# Side-chain requirements of a minibinder against a bS18 acetyltransferase

An exposed strand edge offers backbone hydrogen bonds to a partner, but that partner's side chains must also suit the surrounding surface. On the gammaproteobacterial [ribosomal protein bS18]-alanine N-acetyltransferase, that surface mixes acidic, polar and hydrophobic groups. All structures and binding outcomes here were predicted, and none was tested by experiment.

Target sequence: MEHADIDTVLEIEGAAYQFPWSRQIFSDCLMAGYLSSVLDTGSRIIGYSILSTAAAEAHILNLCIEPDCQRQGYGQQMLDHLLEYADAVGVERMFLEVRPSNDAAIQLYENAGFVQLGIRKSYYRAAEGREDALVLVLENVSGAADLE

Starting 68-residue minibinder: QPWYVYFYPRDLEEGPKIRSSIRVDSAREARRLIRLLLREYRRRLRSGRGSRFRRFRFYFVRAFAALI

Modelled complex:
Amino acid sequence: MEHADIDTVLEIEGAAYQFPWSRQIFSDCLMAGYLSSVLDTGSRIIGYSILSTAAAEAHILNLCIEPDCQRQGYGQQMLDHLLEYADAVGVERMFLEVRPSNDAAIQLYENAGFVQLGIRKSYYRAAEGREDALVLVLENVSGAADLE
Amino acid sequence: QPWYVYFYPRDLEEGPKIRSSIRVDSAREARRLIRLLLREYRRRLRSGRGSRFRRFRFYFVRAFAALI
């Protein structure tokens, strides 16, 4: 992901989420040295991800596929990229938060070997009140990166 | 001075391609990251028994805060 991609990424973010990230959040991620990726068809961007790495740990901060392109294996393609990068740089464990209502994302992560570590109460904004976050962990990134 | 490592884990297969960037603190850290990514490329090449379809193209880019 380059700064010039942020406008397109914001369009996808706004279409995919009720409470989208701001331009400033994406800009801050690029400045922070996070792994910032886009999935590009050659004609347009259809997905993106943000991965924070620190020592032997990583955190998926965002992974999104454009709503019209979902269920075509692109989420898995992006996740495989993150796992391969994380393994290459010595990450042993990977964490994320996900809405309990996001069945597709949970299935993606569980199929890759993520397990529930815990719950963050009232973590997410929701239309009526707040929604908890599931905290998922992958304890063996190198094993998961080799599954392909 | 900040550096950006741009990389394209390209293969010759059809379909969408991932392109990535990461900001690093120095030219030394950029070289270290590129070396690690090339090691991953070699590992995958051995796994694929000499597959010619998966080639990483890494760009070593020196940038002063080219974020404006």
């Amino acid at each position: 992901m380059e700064h010039a991609d942020i406008d397109t990424v914001l369009e996808i973010e706004g279409a995919a989420y009720q409470f989208p990230w701001s331009r400033q959040i994406f800009s801050d991620c690029l400045m922070a040295g996070y792994l910032s990726s886009v999935l590009d068809t050659g004609s347009r961007i259809i997905g993106y991800s943000i991965l924070s790495t620190a020592a032997a740990e990583a955190h998926i901060l965002n992974l999104c596929i454009e709503p019209d392109c979902q269920r075509q294996g692109y989420g898995q393609q992006m996740l495989d990229h993150l796992l391969e990068y994380a393994d290459a740089v010595g990450v042993e464990r990977m964490f994320l938060e996900v809405r309990p209502s996001n069945d597709a994302a949970i299935q993606l992560y569980e199929n890759a070997g993520f397990v529930q570590l815990g719950i963050r109460k009232s973590y997410y904004r929701a239309a009526e009140g707040r929604e908890d976050a599931l905290v998922l962990v992958l304890e063996n990134v190198s094993g998961a990166a080799d599954l392909e | 001075q900040p550096w950006y490592v741009y990389f394209y884990p390209r293969d010759l297969e059809e379909g969408p391609k991932i392109r990535s960037s990461i900001r690093v603190d120095s030219a030394r850290e950029a070289r270290r990251l590129i070396r690690l990514l090339l090691r991953e490329y070699r590992r995958r090449l051995r796994s694929g028994r000499g597959s010619r379809f998966r080639r990483f193209r890494f760009y070593f880019v020196r940038a002063f805060a080219a974020l404006i």

In the starting model, the binder's second strand paired with target S36, V38 and D40, while its first helix lay against the target helix bearing E84 to V89. Each candidate was compared with the parent sequence, meaning the best design at that point, and mutations were carried forward only where stated.

## The paired strand and its surroundings

Binding was modelled for Y4->F, in the binder's first strand, and the result was parity with the parent sequence. Tyrosine had only grazed target H3, L30 and M31, while phenylalanine rested against M31. The hydroxyl apparently contributed little in this background.

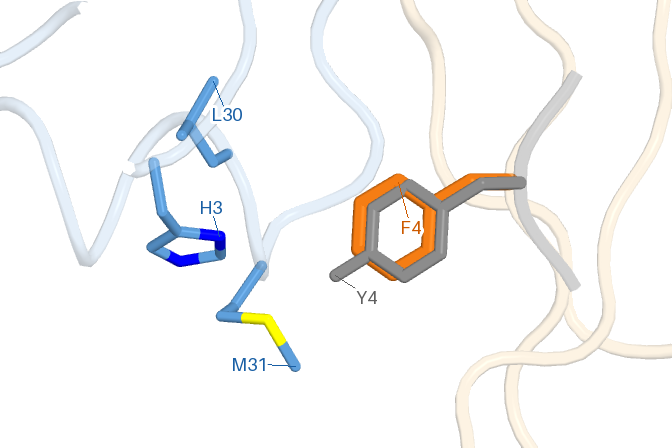
Y4->F beside target H3, L30 and M31, with the old side chain gray, the new one orange and target residues blue. Throughout, dashed lines are the polar contacts of just the one model drawn; the discussion ignores those that don't recur across predictions.

Predicted affinity after P16->L/R19->L stood far below that of the parent sequence. Binder P16, in the loop before the second strand, had nestled among target L39, T41, I46 and Y74. Binder R19, on that strand, had formed salt bridges with target E2, D5 and D40. The candidate could not be placed reliably, so its contacts were unknown, and neither mutation could be singled out.

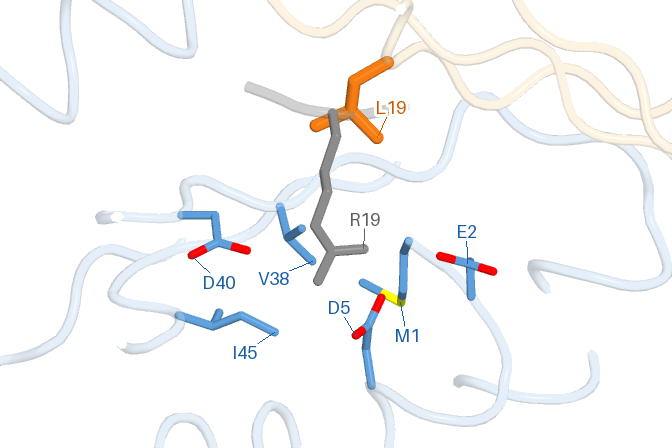
R19->L, laid onto the earlier design's pose, near target E2, D5, V38 and D40.

Against the target, the second-strand candidate I18->F was predicted to perform worse than the parent sequence. Phenylalanine kept isoleucine's contacts with target Q77, M78 and H81 and also reached L39, but the backbone hydrogen bond from binder P16 to target Q77 disappeared. The larger ring may have crowded the neighbouring loop.

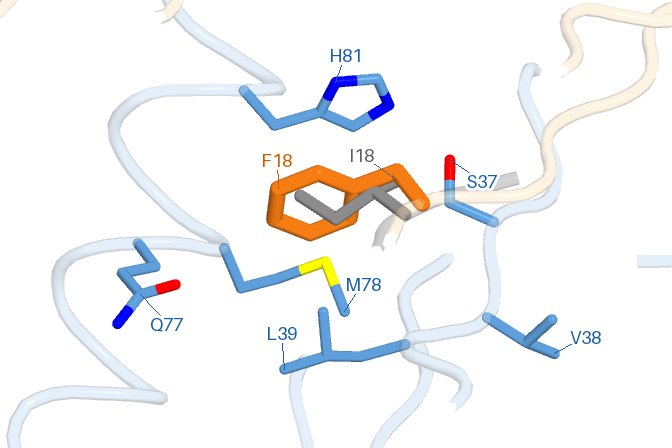
I18->F among target L39, Q77, M78 and H81.

## The binder's helix and sheet

In the model, R43->H in the first helix likely made the binder neither tighter nor looser than the parent sequence. Arginine's salt bridges to target D87 and D146 were lost, and histidine found no lasting contact. Those ion pairs seemed dispensable, perhaps because water competes well for such charges.

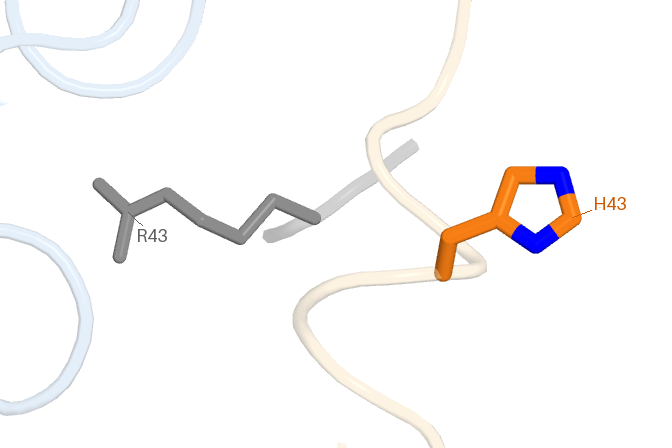
R43->H, with the old binder laid onto the new pose and no target residue near enough to draw.

For F7->S/S20->L, in the first and second strands, computed binding showed a loss relative to the parent sequence. Binder F7 had rested on target L35 and Y85, which serine did not engage. Leucine at position 20 touched target L35 and S37 but gave up hydrogen bonds to S37 and H81. Either loss could have mattered.

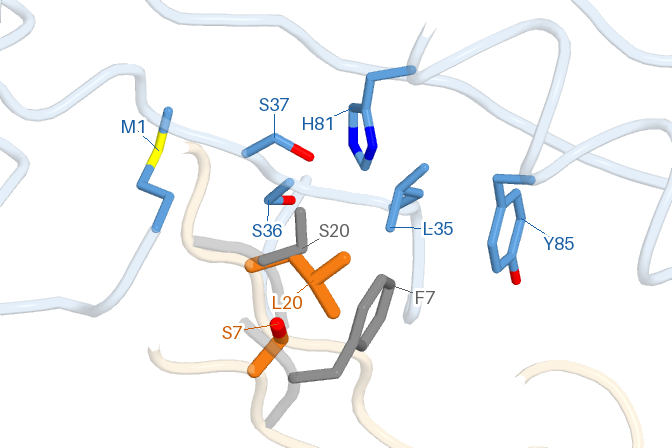
F7->S/S20->L near target L35, S37, H81 and Y85.

Expected affinity after S20->N stood level with that of the parent sequence. Asparagine preserved the hydrogen bonds to target S37 and H81 while lying against L35 and H81. The position therefore appeared to accept a somewhat larger polar group, though without benefit.

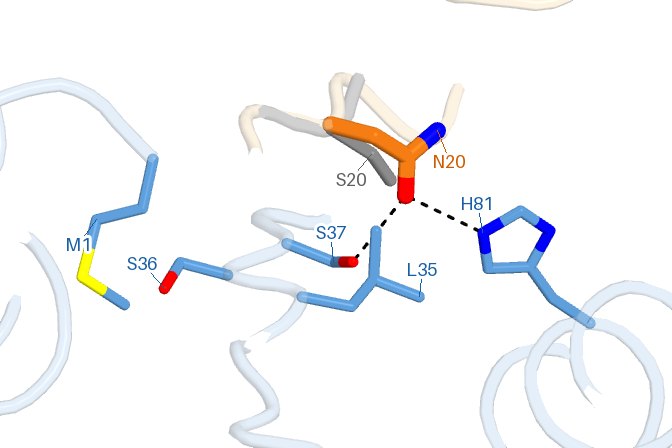
S20->N beside target L35, S37 and H81.

The R23->L/L36->K candidate, altered in the second strand and first helix, was predicted to perform better than the parent sequence. Leucine stayed against target M31 without arginine's hydrogen bond to that residue's backbone, and lysine maintained the contact with target V89. Leucine plausibly suited the nonpolar methionine, and lysine the acidic surroundings, but the contacts did not reveal the source of the gain. Both mutations were carried forward.

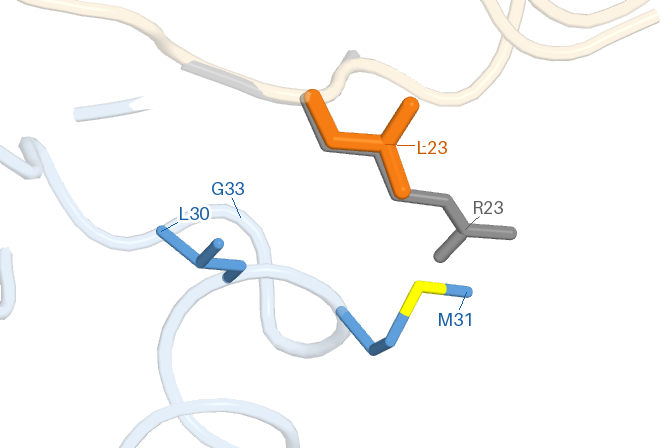
R23->L beside target L30, M31 and G33.

By prediction, I18->W/R19->Q likely made the binder much looser than the new parent sequence. Tryptophan met target L39 and H81 but left Q77 and M78. Glutamine retained backbone pairing with target V38 and none of arginine's salt bridges. The pose shifted, and binder F7 and L37 lost contact with target H81 and Y85, respectively. Added bulk and lost charge may both have contributed.

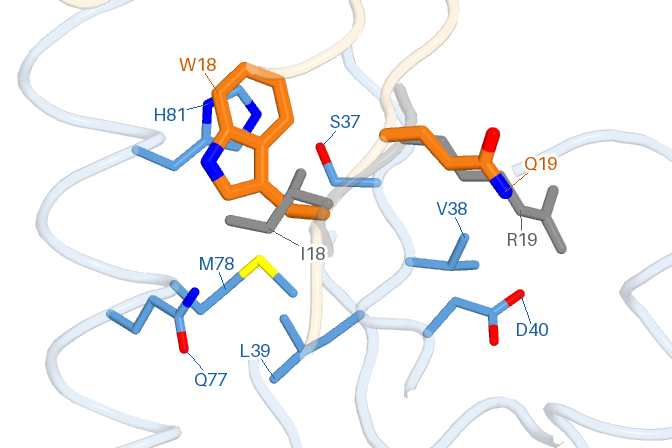
I18->W/R19->Q near target V38, L39, D40, Q77, M78 and H81.

Modelled binding of the loop mutation E13->R showed a loss relative to the parent sequence. Glutamate had made no persistent contact, and arginine only brushed target Q77. The contacts did not explain this result, although it suggested that extra positive charge was not automatically useful against an acidic site.

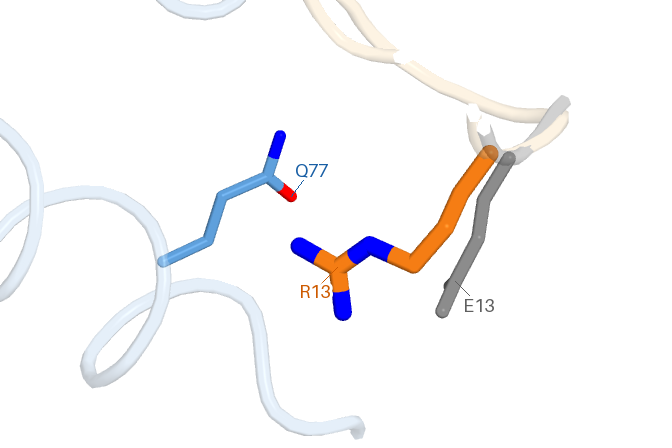
E13->R near target Q77.

Predicted affinity after E40->Y, in the first helix, stood above that of the parent sequence. Glutamate had touched only target A88, whereas tyrosine spread across E84, D87 and A88 and hydrogen-bonded to D87. A neutral ring probably relieved charge repulsion while covering more of the target helix. Elsewhere, binder Y4 gained a hydrogen bond to the target L30 backbone, binder R44 a salt bridge to target D146, and binder F64 a contact with target M31. The mutation joined the parent sequence.

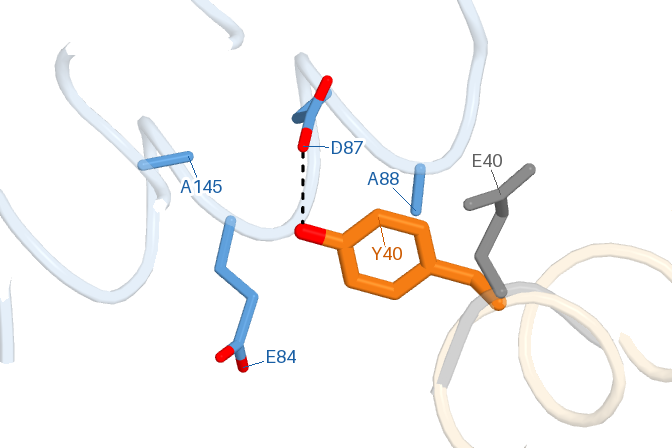
E40->Y against target E84, D87, A88 and A145.

## The second strand and the loop before it

The I18->Y candidate was computed to perform worse against the target than the updated parent sequence. Tyrosine kept the contacts with target Q77, M78 and H81, reached L39 and hydrogen-bonded to the Q77 backbone. Further along the strand, however, binder S20 and I22 lost contact with target L35 and Y34, respectively. As with phenylalanine, the ring seemed to fit at its neighbours' expense.

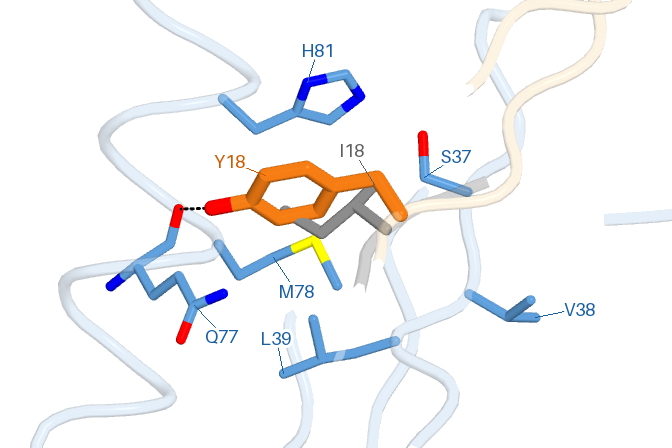
I18->Y among target L39, Q77, M78 and H81.

R19->V likely produced a looser binder than the parent sequence, according to the model. Valine maintained backbone pairing with target V38 but lost the side-chain packing there and the salt bridges to target E2, D5 and D40. Its usual preference for strands apparently could not compensate.

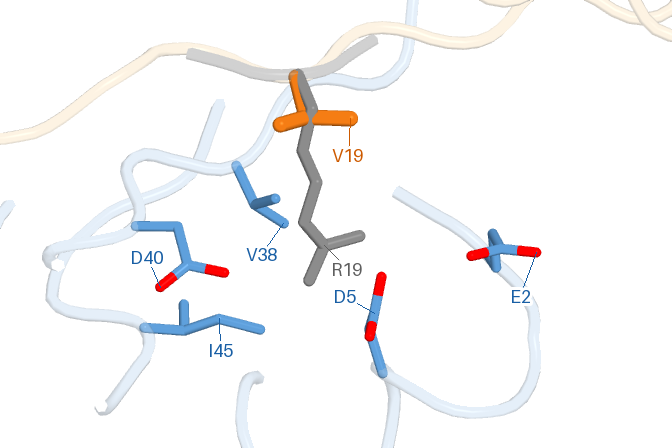
R19->V near target E2, D5, V38 and D40.

Binding was next computed for R19->G, and the result was a loss relative to the parent sequence. Again only the backbone pairing with target V38 survived at this position. Glycine may also have made the strand more flexible, but the missing charge and reach offered an explanation shared with valine.

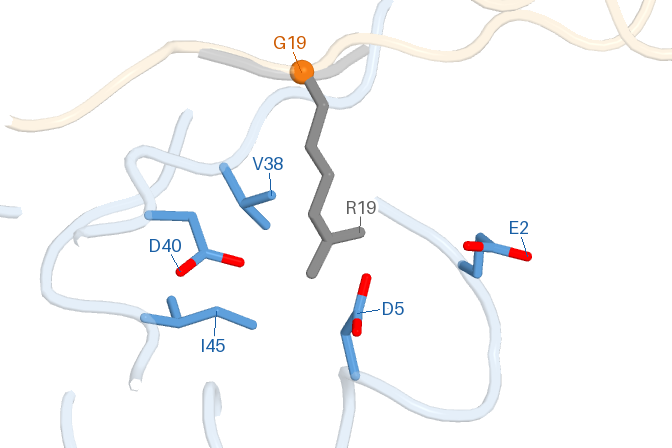
R19->G near target E2, D5, V38 and D40.

Expected affinity after P16->F/F56->I stood below that of the parent sequence. Phenylalanine at position 16 touched target L39, Y74 and Q77 but lost T41, I46 and the backbone hydrogen bond to Q77. In the binder's third strand, F56 had leaned on target H81, whereas isoleucine made no stable contact. The two effects could not be separated.

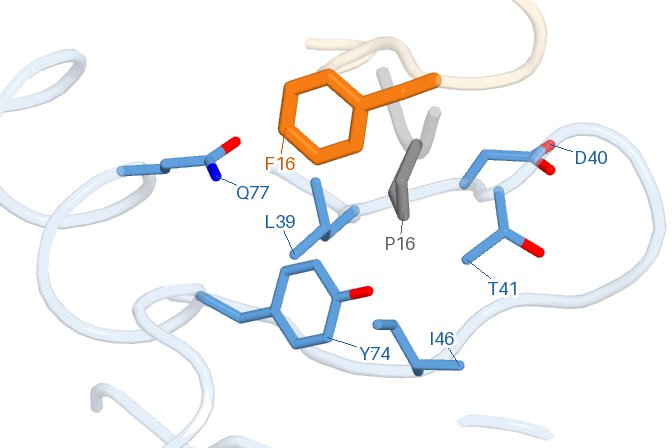
P16->F among target L39, T41, I46, Y74 and Q77.

The R19->A candidate was predicted to perform worse than the parent sequence. Alanine formed backbone hydrogen bonds with target M1 as well as V38, but offered nothing to the acidic cluster. Together with valine and glycine, it indicated that backbone pairing could not replace arginine's side chain.

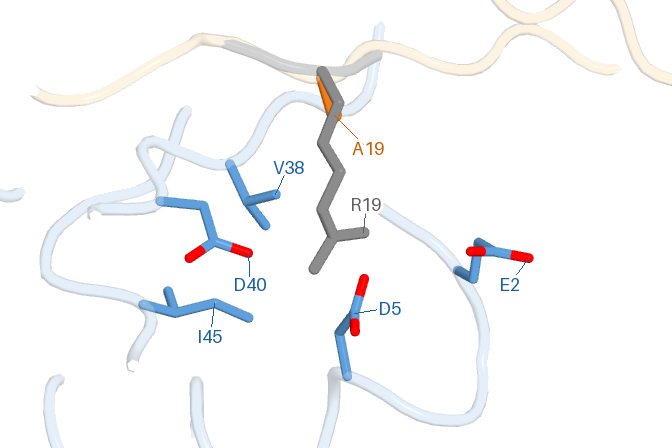
R19->A near target E2, D5, V38 and D40.

## Along the target helix

In the model, I18->F/Y40->H likely made the binder looser than the parent sequence. Phenylalanine again reached target L39, and binder P16 again lost its hydrogen bond to target Q77. Histidine stayed against target D87 and A88 but hydrogen-bonded to E84 instead of D87. Because I18->F had already been unfavorable alone, histidine's own effect remained uncertain.

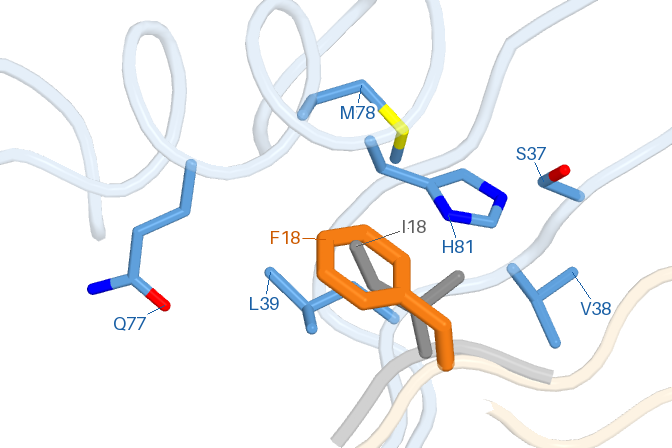
I18->F among target L39, Q77, M78 and H81.

Computed binding for P16->S/Y40->K showed a large loss relative to the parent sequence. Of proline's partners, serine retained only target L39. Lysine formed salt bridges with target D87 and D146 and still touched A88, but lacked tyrosine's packing across E84 and D87. The new ion pairs apparently did not offset the reduced packing, though neither mutation was tested alone.

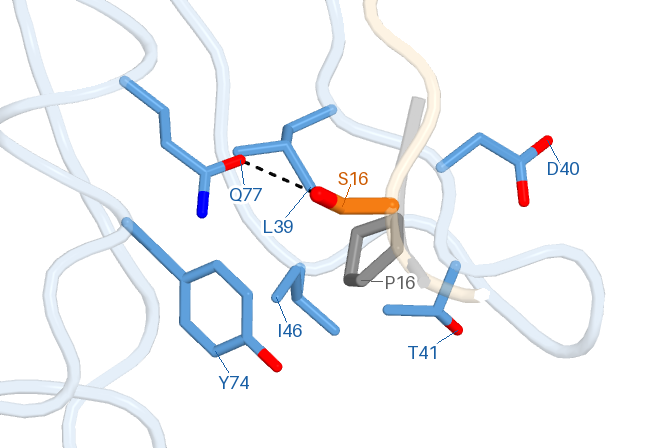
P16->S among target L39, T41, I46, Y74 and Q77.

Predicted affinity after F7->H stood below that of the parent sequence. Phenylalanine had fitted against target L35, H81 and Y85, whereas histidine only skimmed H81 and Y85. As the earlier serine-containing candidate had suggested, a smaller, more polar side chain seemed poorly matched to this largely nonpolar patch.

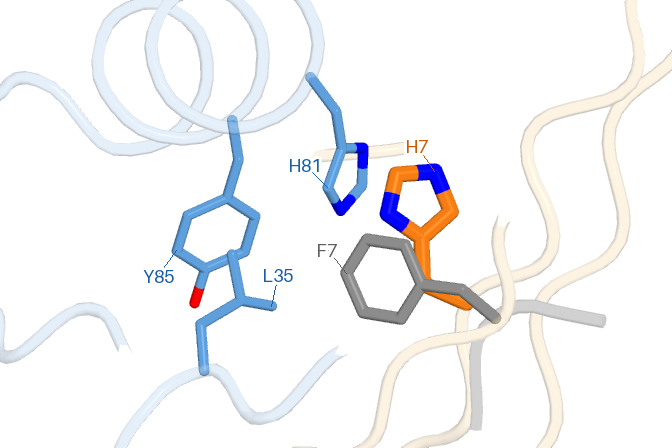
F7->H beside target L35, H81 and Y85.

Against the target, the P16->D candidate was modelled to perform worse than the parent sequence. Aspartate touched only target T41, giving up L39, I46, Y74 and the backbone hydrogen bond to Q77. A carboxylate is costly to bury among nonpolar groups. Candidates carrying leucine or phenylalanine here had also declined, albeit alongside other mutations, so proline's compact, rigid ring may have mattered as well.

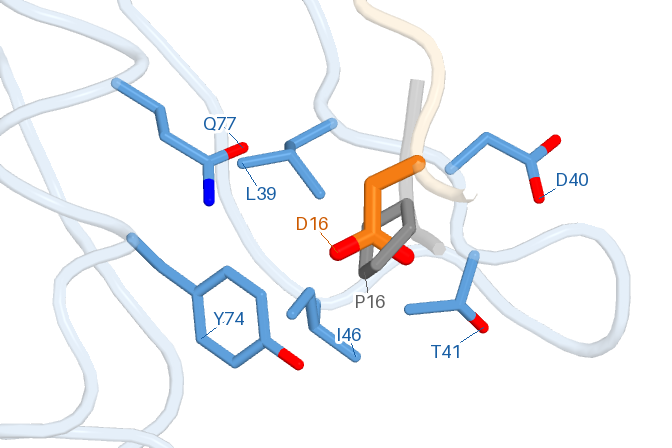
P16->D among target L39, T41, I46, Y74 and Q77.

## The interface as a whole

The best design carried R23->L/L36->K/E40->Y. It was predicted to bind better than the starting design, and its interface was modelled with confidence.

Final sequence: QPWYVYFYPRDLEEGPKIRSSILVDSAREARRLIRKLLRYYRRRLRSGRGSRFRRFRFYFVRAFAALI

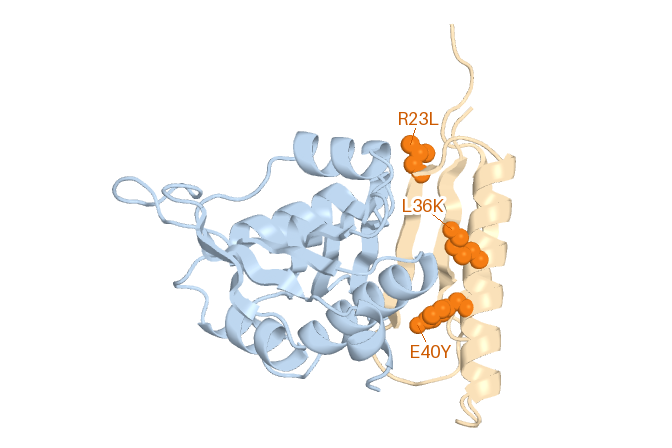
The final complex, with the target pale blue, the binder pale orange and side chains that differ from the start shown as orange spheres.

The predictions favored a binder strand paired with target S36 to D40 and supported by closely fitted side chains. Binder position 19 called for the length and positive charge of arginine, facing target E2, D5 and D40. Proline suited position 16, against target L39, I46 and Y74, and isoleucine suited position 18, against target Q77, M78 and H81. Position 7 favored a nonpolar aromatic ring, while position 20 accepted serine or asparagine as a hydrogen-bonding partner for target S37 and H81.

On the binder helix, the predictions favored tyrosine over glutamate at position 40, opposite target E84 and D87. Binder L23 and K36 were supported only as a pair, and positions 4 and 43 tolerated the mutations tried in the starting design. The predictions argued against aromatic bulk at 18, shorter uncharged residues at 19, and polar replacements at 7 or 16. Additional local contacts were a poor guide when neighbouring ones were lost.